The target was a tetratrico peptide repeat group 5 domain-containing protein from Cytobacillus, and the sequence used may represent a single domain of it. The binding site was largely helical, combining aromatic and aliphatic side chains with several acidic ones, and included a short loop between helices.

Target sequence: MQDEIMEALRLRKQGEWLLSNQLFLKMLESFPDDANLLYQSAWSYDLLGEERKAVPLYEKAIQKGLKEDLEGAYIGLGSTLRTLGEYEKSKAVLEEGFHQFPHNGALVTFLAMTLYNLGEHELAMNHLLRLLANTSRDESITAYQEAIHFYREQLNKTWE

The starting binder was a 120-residue nanobody (VHH): EVQLVESGGGVVQPGGSLRLSCAASGFTVSNVLMYWYRQAAGIERELIARISVSGTTNYVDSVKGRFTISRDNSENTMYLQMNSLRAEDTGLYYCAKGSPSPHPGSELIWGQGTLVTVSS

A model of the two together, with the target as the first chain:
Amino acid sequence: MQDEIMEALRLRKQGEWLLSNQLFLKMLESFPDDANLLYQSAWSYDLLGEERKAVPLYEKAIQKGLKEDLEGAYIGLGSTLRTLGEYEKSKAVLEEGFHQFPHNGALVTFLAMTLYNLGEHELAMNHLLRLLANTSRDESITAYQEAIHFYREQLNKTWE
Amino acid sequence: EVQLVESGGGVVQPGGSLRLSCAASGFTVSNVLMYWYRQAAGIERELIARISVSGTTNYVDSVKGRFTISRDNSENTMYLQMNSLRAEDTGLYYCAKGSPSPHPGSELIWGQGTLVTVSS
Repeated sequence: MQDEIMEALRLRKQGEWLLSNQLFLKMLESFPDDANLLYQSAWSYDLLGEERKAVPLYEKAIQKGLKEDLEGAYIGLGSTLRTLGEYEKSKAVLEEGFHQFPHNGALVTFLAMTLYNLGEHELAMNHLLRLLANTSRDESITAYQEAIHFYREQLNKTWE
Repeated sequence: EVQLVESGGGVVQPGGSLRLSCAASGFTVSNVLMYWYRQAAGIERELIARISVSGTTNYVDSVKGRFTISRDNSENTMYLQMNSLRAEDTGLYYCAKGSPSPHPGSELIWGQGTLVTVSS
């Protein structure tokens, strides 16, 4: 199994995404509850633009206790659900991922995109501005860090 | 080595048609997700059409019903049939391979583009 996984990953790196997907699915027939195989199979469907096939595999990978790259599985599932227009499901997944991995800027970035799709624009902006202020290396941004934090929680407030 | 070469661009009157080709080498067009993008002067490239490995096609609203993406696996070539062309369709047209997946290693690879000019 390890040699077959390495071959499927080699094919993925070479851009042979269909062949890589086929190998992962073959291995999954033999090991249907293997969390990593489920995750790698979901990833391979995403690469092929087969988002509806990817979703149940991501979900099962998480359910079966995926450990390696669990942050990536939340991002992948959340983003894939968003591209399918399943915005409420995407939000729930990305919120759970963010709760477990609050330091992961990619998770909150994808959550903000889904919040935008749901019309929760203020919360989406809050998340992105917090991330921008906390992680930017652009000195012109960090010079305004305190102002960004002050306004991100009160974007609609007007001051007379 | 992965290469994409667009062709078939040109000057056409409004209401006219063009067929763009994207000849691929170094990979098989039916084994990956493929796209058409366009870029009008002074703006960023915009996605206009995609075709999945299974052959499912998707289009942005501005081209839906007028443009058709297809592929010919024997020629390893993707096509964009553009009908009922409008002035706002003017721009550089790029084919690309890649994935919208957020996972690493899914970056888009582009051709050089072919110019389409719609003018009276």

All structures were generated by modelling, and all effects on binding were predicted from those structures rather than measured. Residues are numbered sequentially along each chain, without an antibody numbering scheme.

In the starting model, all three complementarity-determining regions (CDRs) of the binder reached the target. Asn31, Val32 and Leu33 of CDR1 rested against target Leu18, Trp17 and Gly49, respectively. CDR2 met target Leu18 and the stretch from Leu48 to Glu51. In CDR3, Ser99 contacted target Trp17, Asp46 and Leu47, while Pro102 lay against Ile75, Ser79 and Phe110. Binder His103 sat among target Tyr39, Trp43 and Gly72 and formed a hydrogen bond with Tyr58. Each candidate carried one substitution and was compared with the reference, the best design up to that point.

The first candidate changed binder Arg50, in CDR2, to Lys, and predicted binding was essentially unchanged. Arginine had formed a salt bridge with target Glu51 and a hydrogen bond to the backbone of Gly49, whereas lysine held no persistent contact. Binder Leu33 also parted from target Gly49, and Ser54 from Glu50, while binder Thr28 and Asn31 gained hydrogen bonds to target Glu16. These gains, or the conserved positive charge, may have offset the losses. The reference kept Arg50.

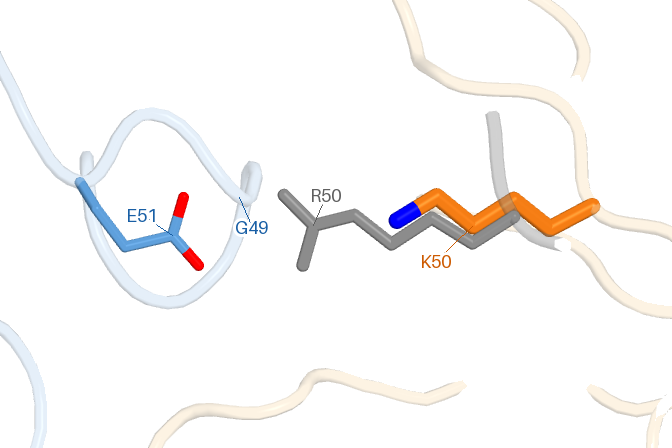
Binder Arg50 to Lys beside target Gly49 and Glu51, with the old side chain in gray, the new one in orange and target residues in blue. These views use one predicted model apiece and draw its polar contacts as dashes; the discussion ignores those that don't recur across predictions.

Substituting Tyr for Pro100 in CDR3 was neither favored nor disfavored by the calculation. Proline had only grazed target Glu51, and tyrosine found no lasting partner despite its greater reach and its hydroxyl group. The larger side chain apparently added nothing to the interface, and it was not adopted.

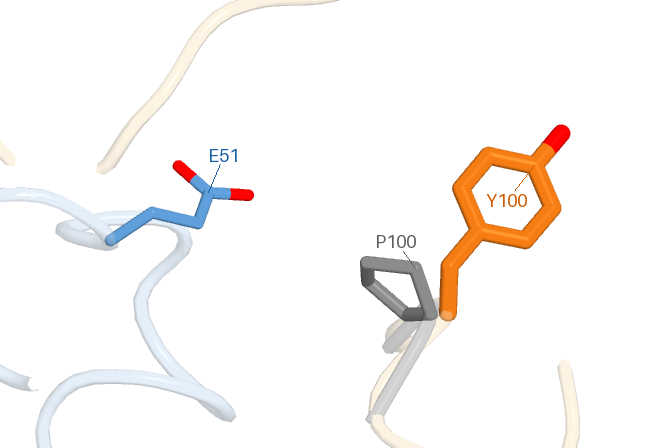
Binder Pro100 to Tyr, shown with target Glu51.

With Val32 to Ile in CDR1, the modelled interface was about as good as before. Both side chains lay against target Trp17. Valine probably already supplied the nonpolar contact available at this aromatic ring, leaving little for an extra carbon to do, and it remained in the reference.

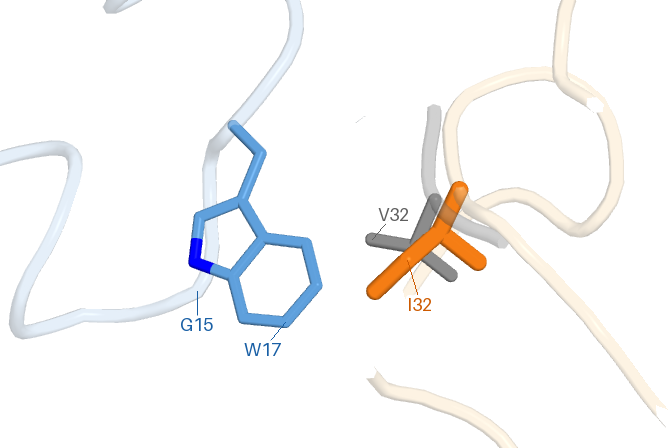
Binder Val32 to Ile, shown with target Gly15 and Trp17.

At the neighbouring CDR1 position, Leu33 to Tyr made no appreciable difference to predicted binding. Tyrosine covered target Gly49 as leucine had, and binder Ser99 and Ser101 gained contacts around target Asp46 and Leu47. However, binder Arg50 lost its bonds to target Gly49 and Glu51, and the backbone of Ser54 lost its hydrogen bond to Glu50. The ring seemed to trade CDR2 contacts for CDR3 contacts, and leucine was retained.

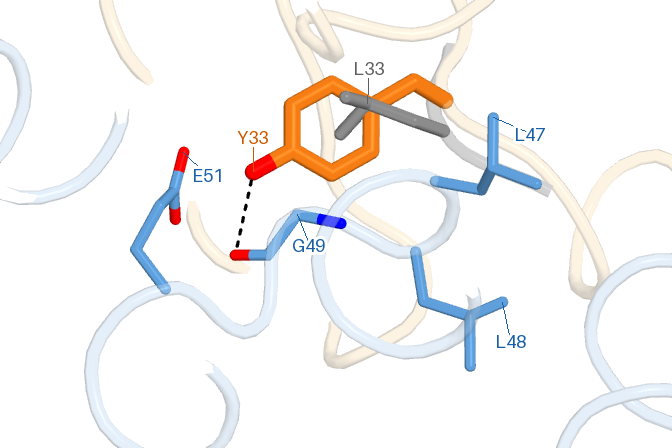
Binder Leu33 to Tyr, shown with target Leu47, Leu48, Gly49 and Glu51.

The candidate carrying Ser54 to Ala in CDR2 came out level with the reference in the calculation. Removing the hydroxyl eliminated a side-chain hydrogen bond to target Glu50, but the bond from the binder backbone to that residue survived. This suggested that the hydroxyl contributed little, perhaps because water could replace it at small cost. Serine stayed in place.

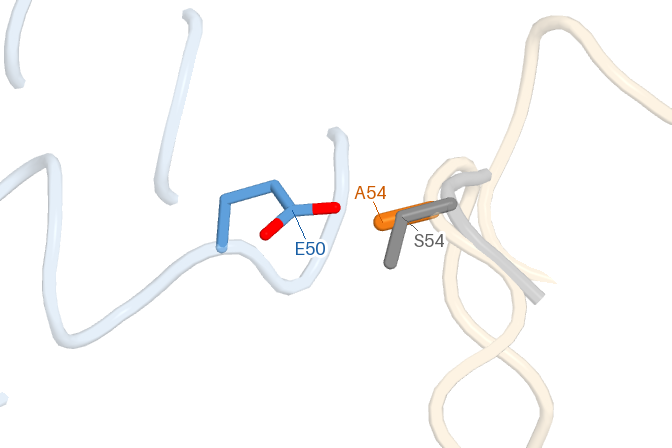
Binder Ser54 to Ala, shown with target Glu50.

Changing Leu33 to Arg in CDR1 was predicted to weaken binding. Leucine had rested on target Gly49, but the arginine candidate could not be placed reliably on the target, so its contacts offered no explanation. A long, charged side chain may have been poorly suited to a position that accepted leucine and tyrosine, although this remained conjecture. The substitution was discarded.

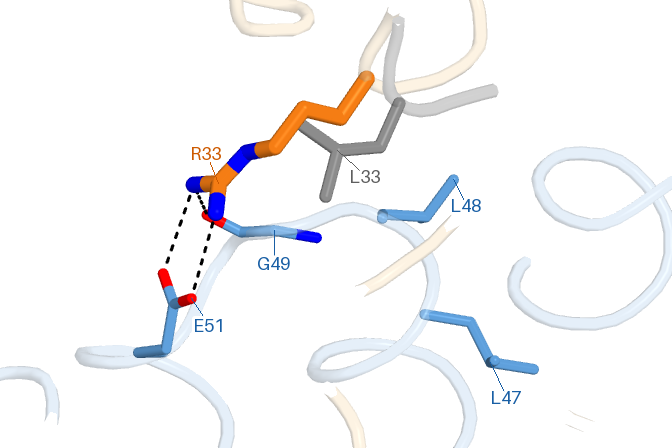
Binder Leu33 to Arg, shown with target Leu47, Leu48, Gly49 and Glu51.

Asn31 to Glu, also in CDR1, was favored by the calculation, and this candidate became the reference. Glutamate preserved the contact with target Leu18 but brought a negative charge close to target Glu16, an arrangement that would ordinarily be repulsive. Elsewhere, binder Ser52 gained a hydrogen bond to target Glu50, while Val32 lost contact with target Trp17 and Pro102 with Ile75. The local contacts did not explain the gain, which may have arisen from a small change in how the binder was seated.

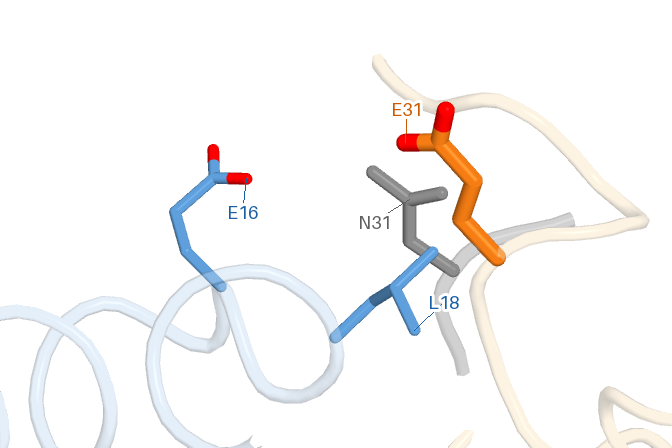
Binder Asn31 to Glu, shown with target Glu16 and Leu18.

When Ser52 in CDR2 was changed to Asn, the modelled interface improved. Serine had touched target Gly49 and formed a hydrogen bond with Glu50; asparagine stayed against Gly49 and bonded to its backbone instead. Because glycine has no side chain, its backbone is readily approached, and the longer amide of asparagine may have met this loop with better geometry. Asn52 was carried forward together with Glu31.

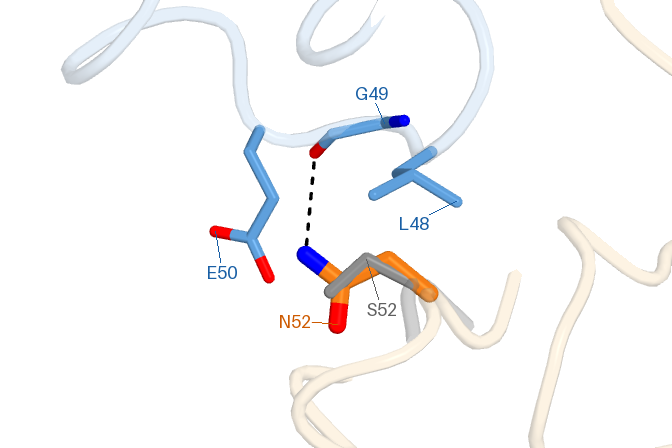
Binder Ser52 to Asn, shown with target Leu48, Gly49 and Glu50.

The next candidate changed Glu31 to Ile in CDR1 and was disfavored by the calculation. Isoleucine maintained the contact with target Leu18 and removed the like-charge pairing with Glu16, both of which might have seemed helpful. However, a hydrogen bond between the backbones of binder Val53 and target Leu48 disappeared. As with the earlier substitution here, position 31 appeared to act partly through contacts made by CDR2. The reference kept Glu31.

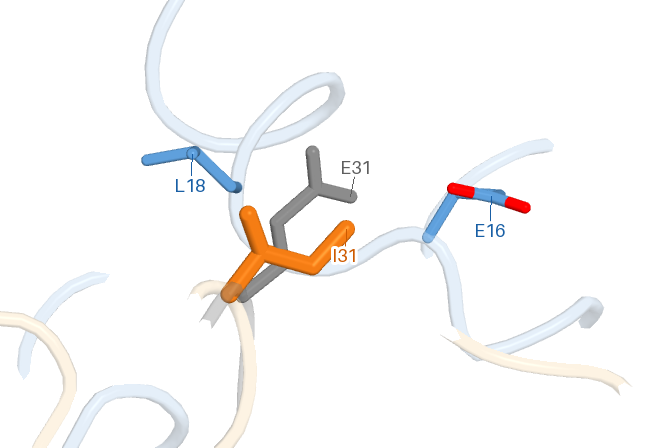
Binder Glu31 to Ile, shown with target Glu16 and Leu18.

Predicted binding stayed much the same after Thr28 to Ile in CDR1. Neither threonine in the reference nor isoleucine in the candidate engaged the target consistently, so the added nonpolar surface presumably had nothing to bury itself against. The substitution was not carried forward.

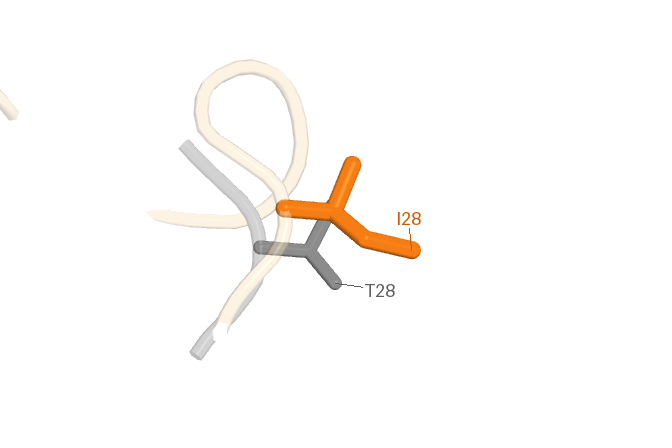
Binder Thr28 to Ile, with no target residue near enough to be drawn.

Shortening Leu33 to Val in CDR1 left the modelled interface neither better nor worse. In this reference, leucine touched both target Leu48 and Gly49, whereas valine reached only Leu48. Together with the tyrosine and arginine candidates, this suggested that the position tolerated uncharged, largely hydrophobic side chains of quite different sizes. Leucine was again retained.

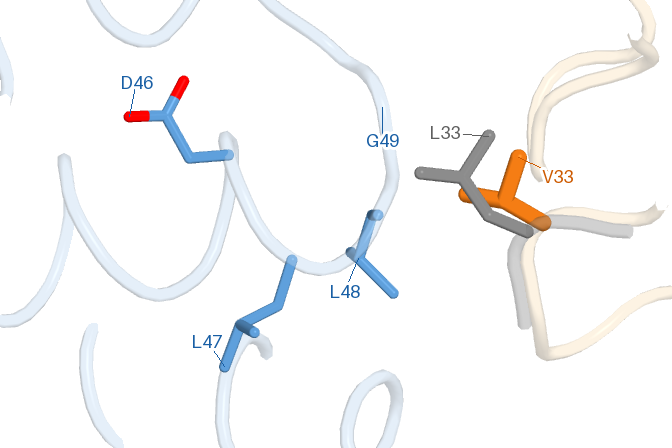
Binder Leu33 to Val, shown with target Asp46, Leu47, Leu48 and Gly49.

For Ser106 to Leu in CDR3, the calculation showed no clear preference. Serine had made only marginal contact with target Leu47, and leucine settled against it in a conventional hydrophobic pairing. At the same time, binder Leu33 lost contact with target Leu48, and binder His103 with target Tyr39. The local gain may have been cancelled by these losses, and Ser106 remained.

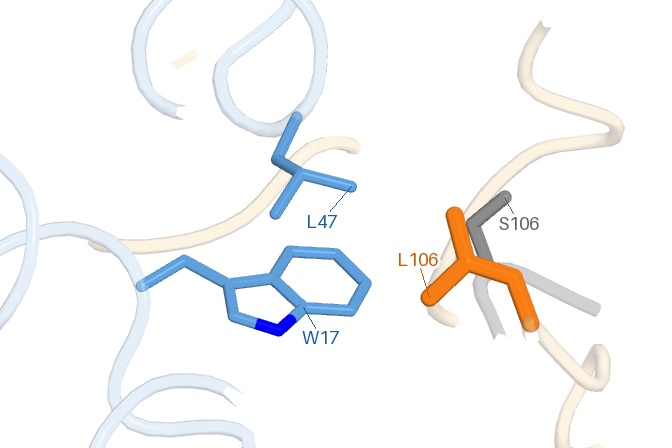
Binder Ser106 to Leu, shown with target Trp17 and Leu47.

Pro100 to His in CDR3 was predicted to strengthen binding. Proline had no stable contact in the reference, whereas histidine formed a hydrogen bond with target Glu51, and binder Pro104 came to rest against target Trp43. An imidazole ring can donate a hydrogen bond to a carboxylate, which suited this acidic part of the site. Since tyrosine had brought no gain in an earlier reference, the benefit probably depended on the reach and geometry of histidine more than on simply removing proline. This candidate became the reference.

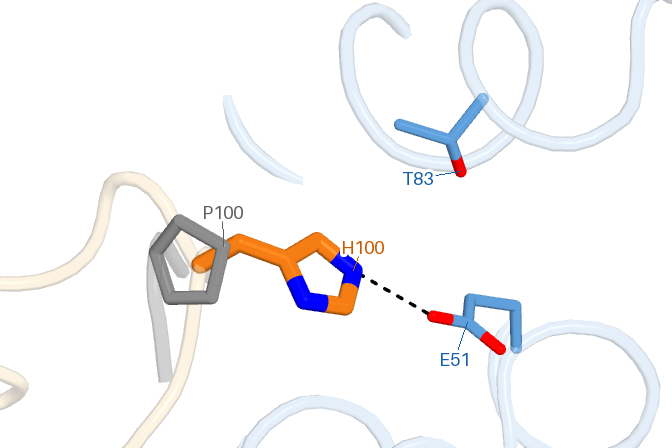
Binder Pro100 to His, shown with target Glu51 and Thr83.

With Arg50 to Leu in CDR2, the modelled interface deteriorated. Leucine could reproduce neither the salt bridge to target Glu51 nor the hydrogen bond to the Gly49 backbone, and it established no contact in their place. Binder Pro104 also separated from target Trp43. Unlike lysine, leucine removed the positive charge beside an acidic stretch of the target, a plausible reason for the different outcome. Arginine was kept.

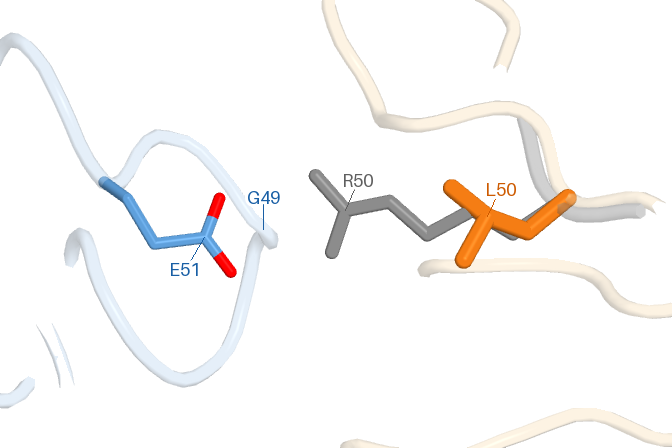
Binder Arg50 to Leu, shown with target Gly49 and Glu51.

At the same position, Arg50 to Tyr was predicted to weaken binding greatly. The bonds to target Gly49 and Glu51 were again lost, and tyrosine did not engage the target in any sustained way. A new contact between binder Ser101 and target Leu47 was evidently insufficient compensation. The rigid ring may have been hard to accommodate, although the contacts did not show why it fared worse than leucine. The candidate was set aside.

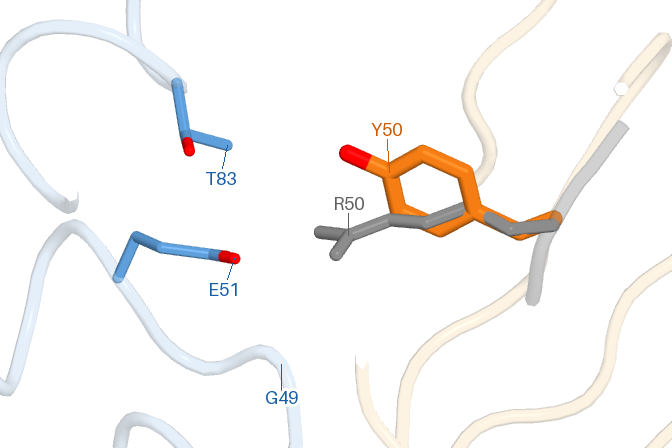
Binder Arg50 to Tyr, shown with target Gly49, Glu51 and Thr83.

Changing Gly98 to Leu in CDR3 was strongly disfavored by the calculation. Glycine had only brushed target Trp17 and Leu47; leucine made no durable contact, and binder Leu33 lost its contact with target Leu48. These modest changes did not account for so large an effect. Glycine permits close approaches and backbone angles that are difficult for other residues, so it may have been needed to shape CDR3. It stayed in the reference.

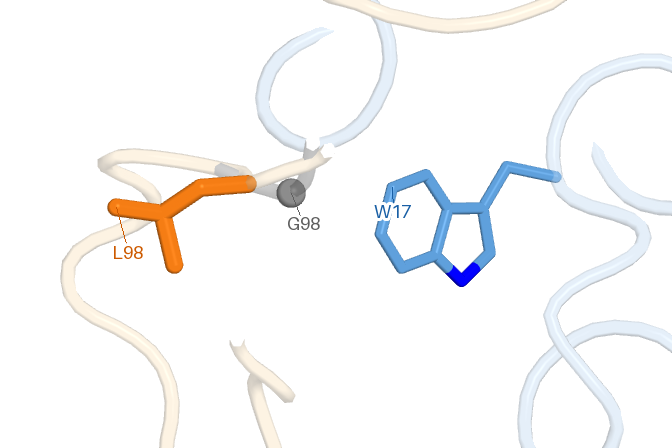
Binder Gly98 to Leu, shown with target Trp17.

The candidate with Arg50 to Asn in CDR2 had weaker predicted binding than the reference and was not adopted. Although asparagine can form hydrogen bonds, it replaced neither of arginine's interactions with target Gly49 and Glu51. Polarity alone therefore seemed insufficient. Of the replacements tried here, only the long, positively charged lysine had been tolerated, albeit in an earlier reference.

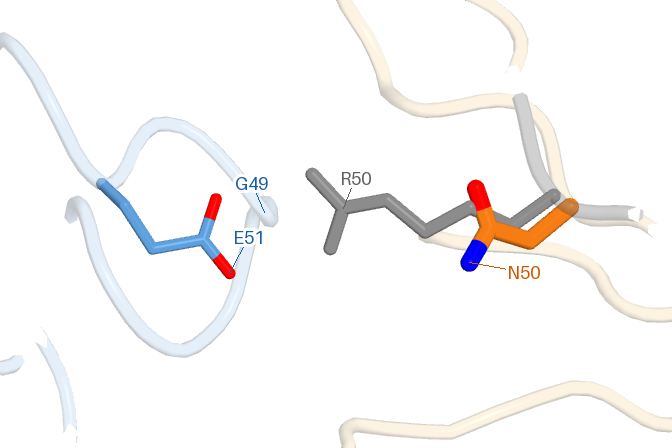
Binder Arg50 to Asn, shown with target Gly49 and Glu51.

The best design overall combined Asn31 to Glu, Ser52 to Asn and Pro100 to His. It was strongly favored over the starting nanobody by the calculation, and its interface was predicted with moderate confidence.

Final sequence: EVQLVESGGGVVQPGGSLRLSCAASGFTVSEVLMYWYRQAAGIERELIARINVSGTTNYVDSVKGRFTISRDNSENTMYLQMNSLRAEDTGLYYCAKGSHSPHPGSELIWGQGTLVTVSS

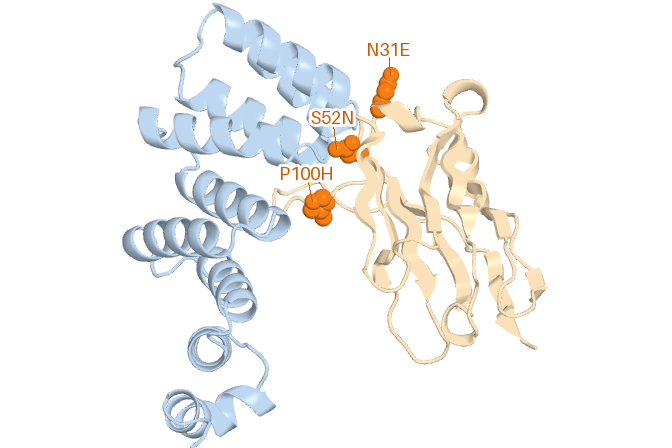
The whole final complex, with the target in pale blue, the binder in pale orange and the side chains that differ from the start as orange spheres.

Taken together, the predictions favored a binder that presented hydrogen-bond donors and a positive charge to the target segment from Gly49 to Glu51. On the binder, this meant a long, basic side chain at position 50, with arginine reaching both Gly49 and Glu51, an asparagine at 52 for the Gly49 backbone, and a histidine at 100 for Glu51. Binder position 54 bonded to target Glu50, for which its backbone appeared sufficient. Glutamate was preferred to asparagine or isoleucine at binder position 31, for reasons that its own contacts left unclear.

Around these polar interactions, binder Leu33 and Val53 supplied nonpolar contact with target Leu48, and position 33 also accepted valine or tyrosine. Binder Ser99 and Ser101 to Pro104 covered the helical surface that included target Trp17, Trp43, Leu47, Ile75 and Phe110, although their side-chain preferences, like that of Val53, were not tested. Added hydrophobic bulk at binder positions 28, 32 and 106 brought no predicted benefit. The predictions favored keeping glycine at 98 and avoiding arginine at 33 and uncharged residues at 50, with the largest penalties falling on leucine at 98 and tyrosine at 50.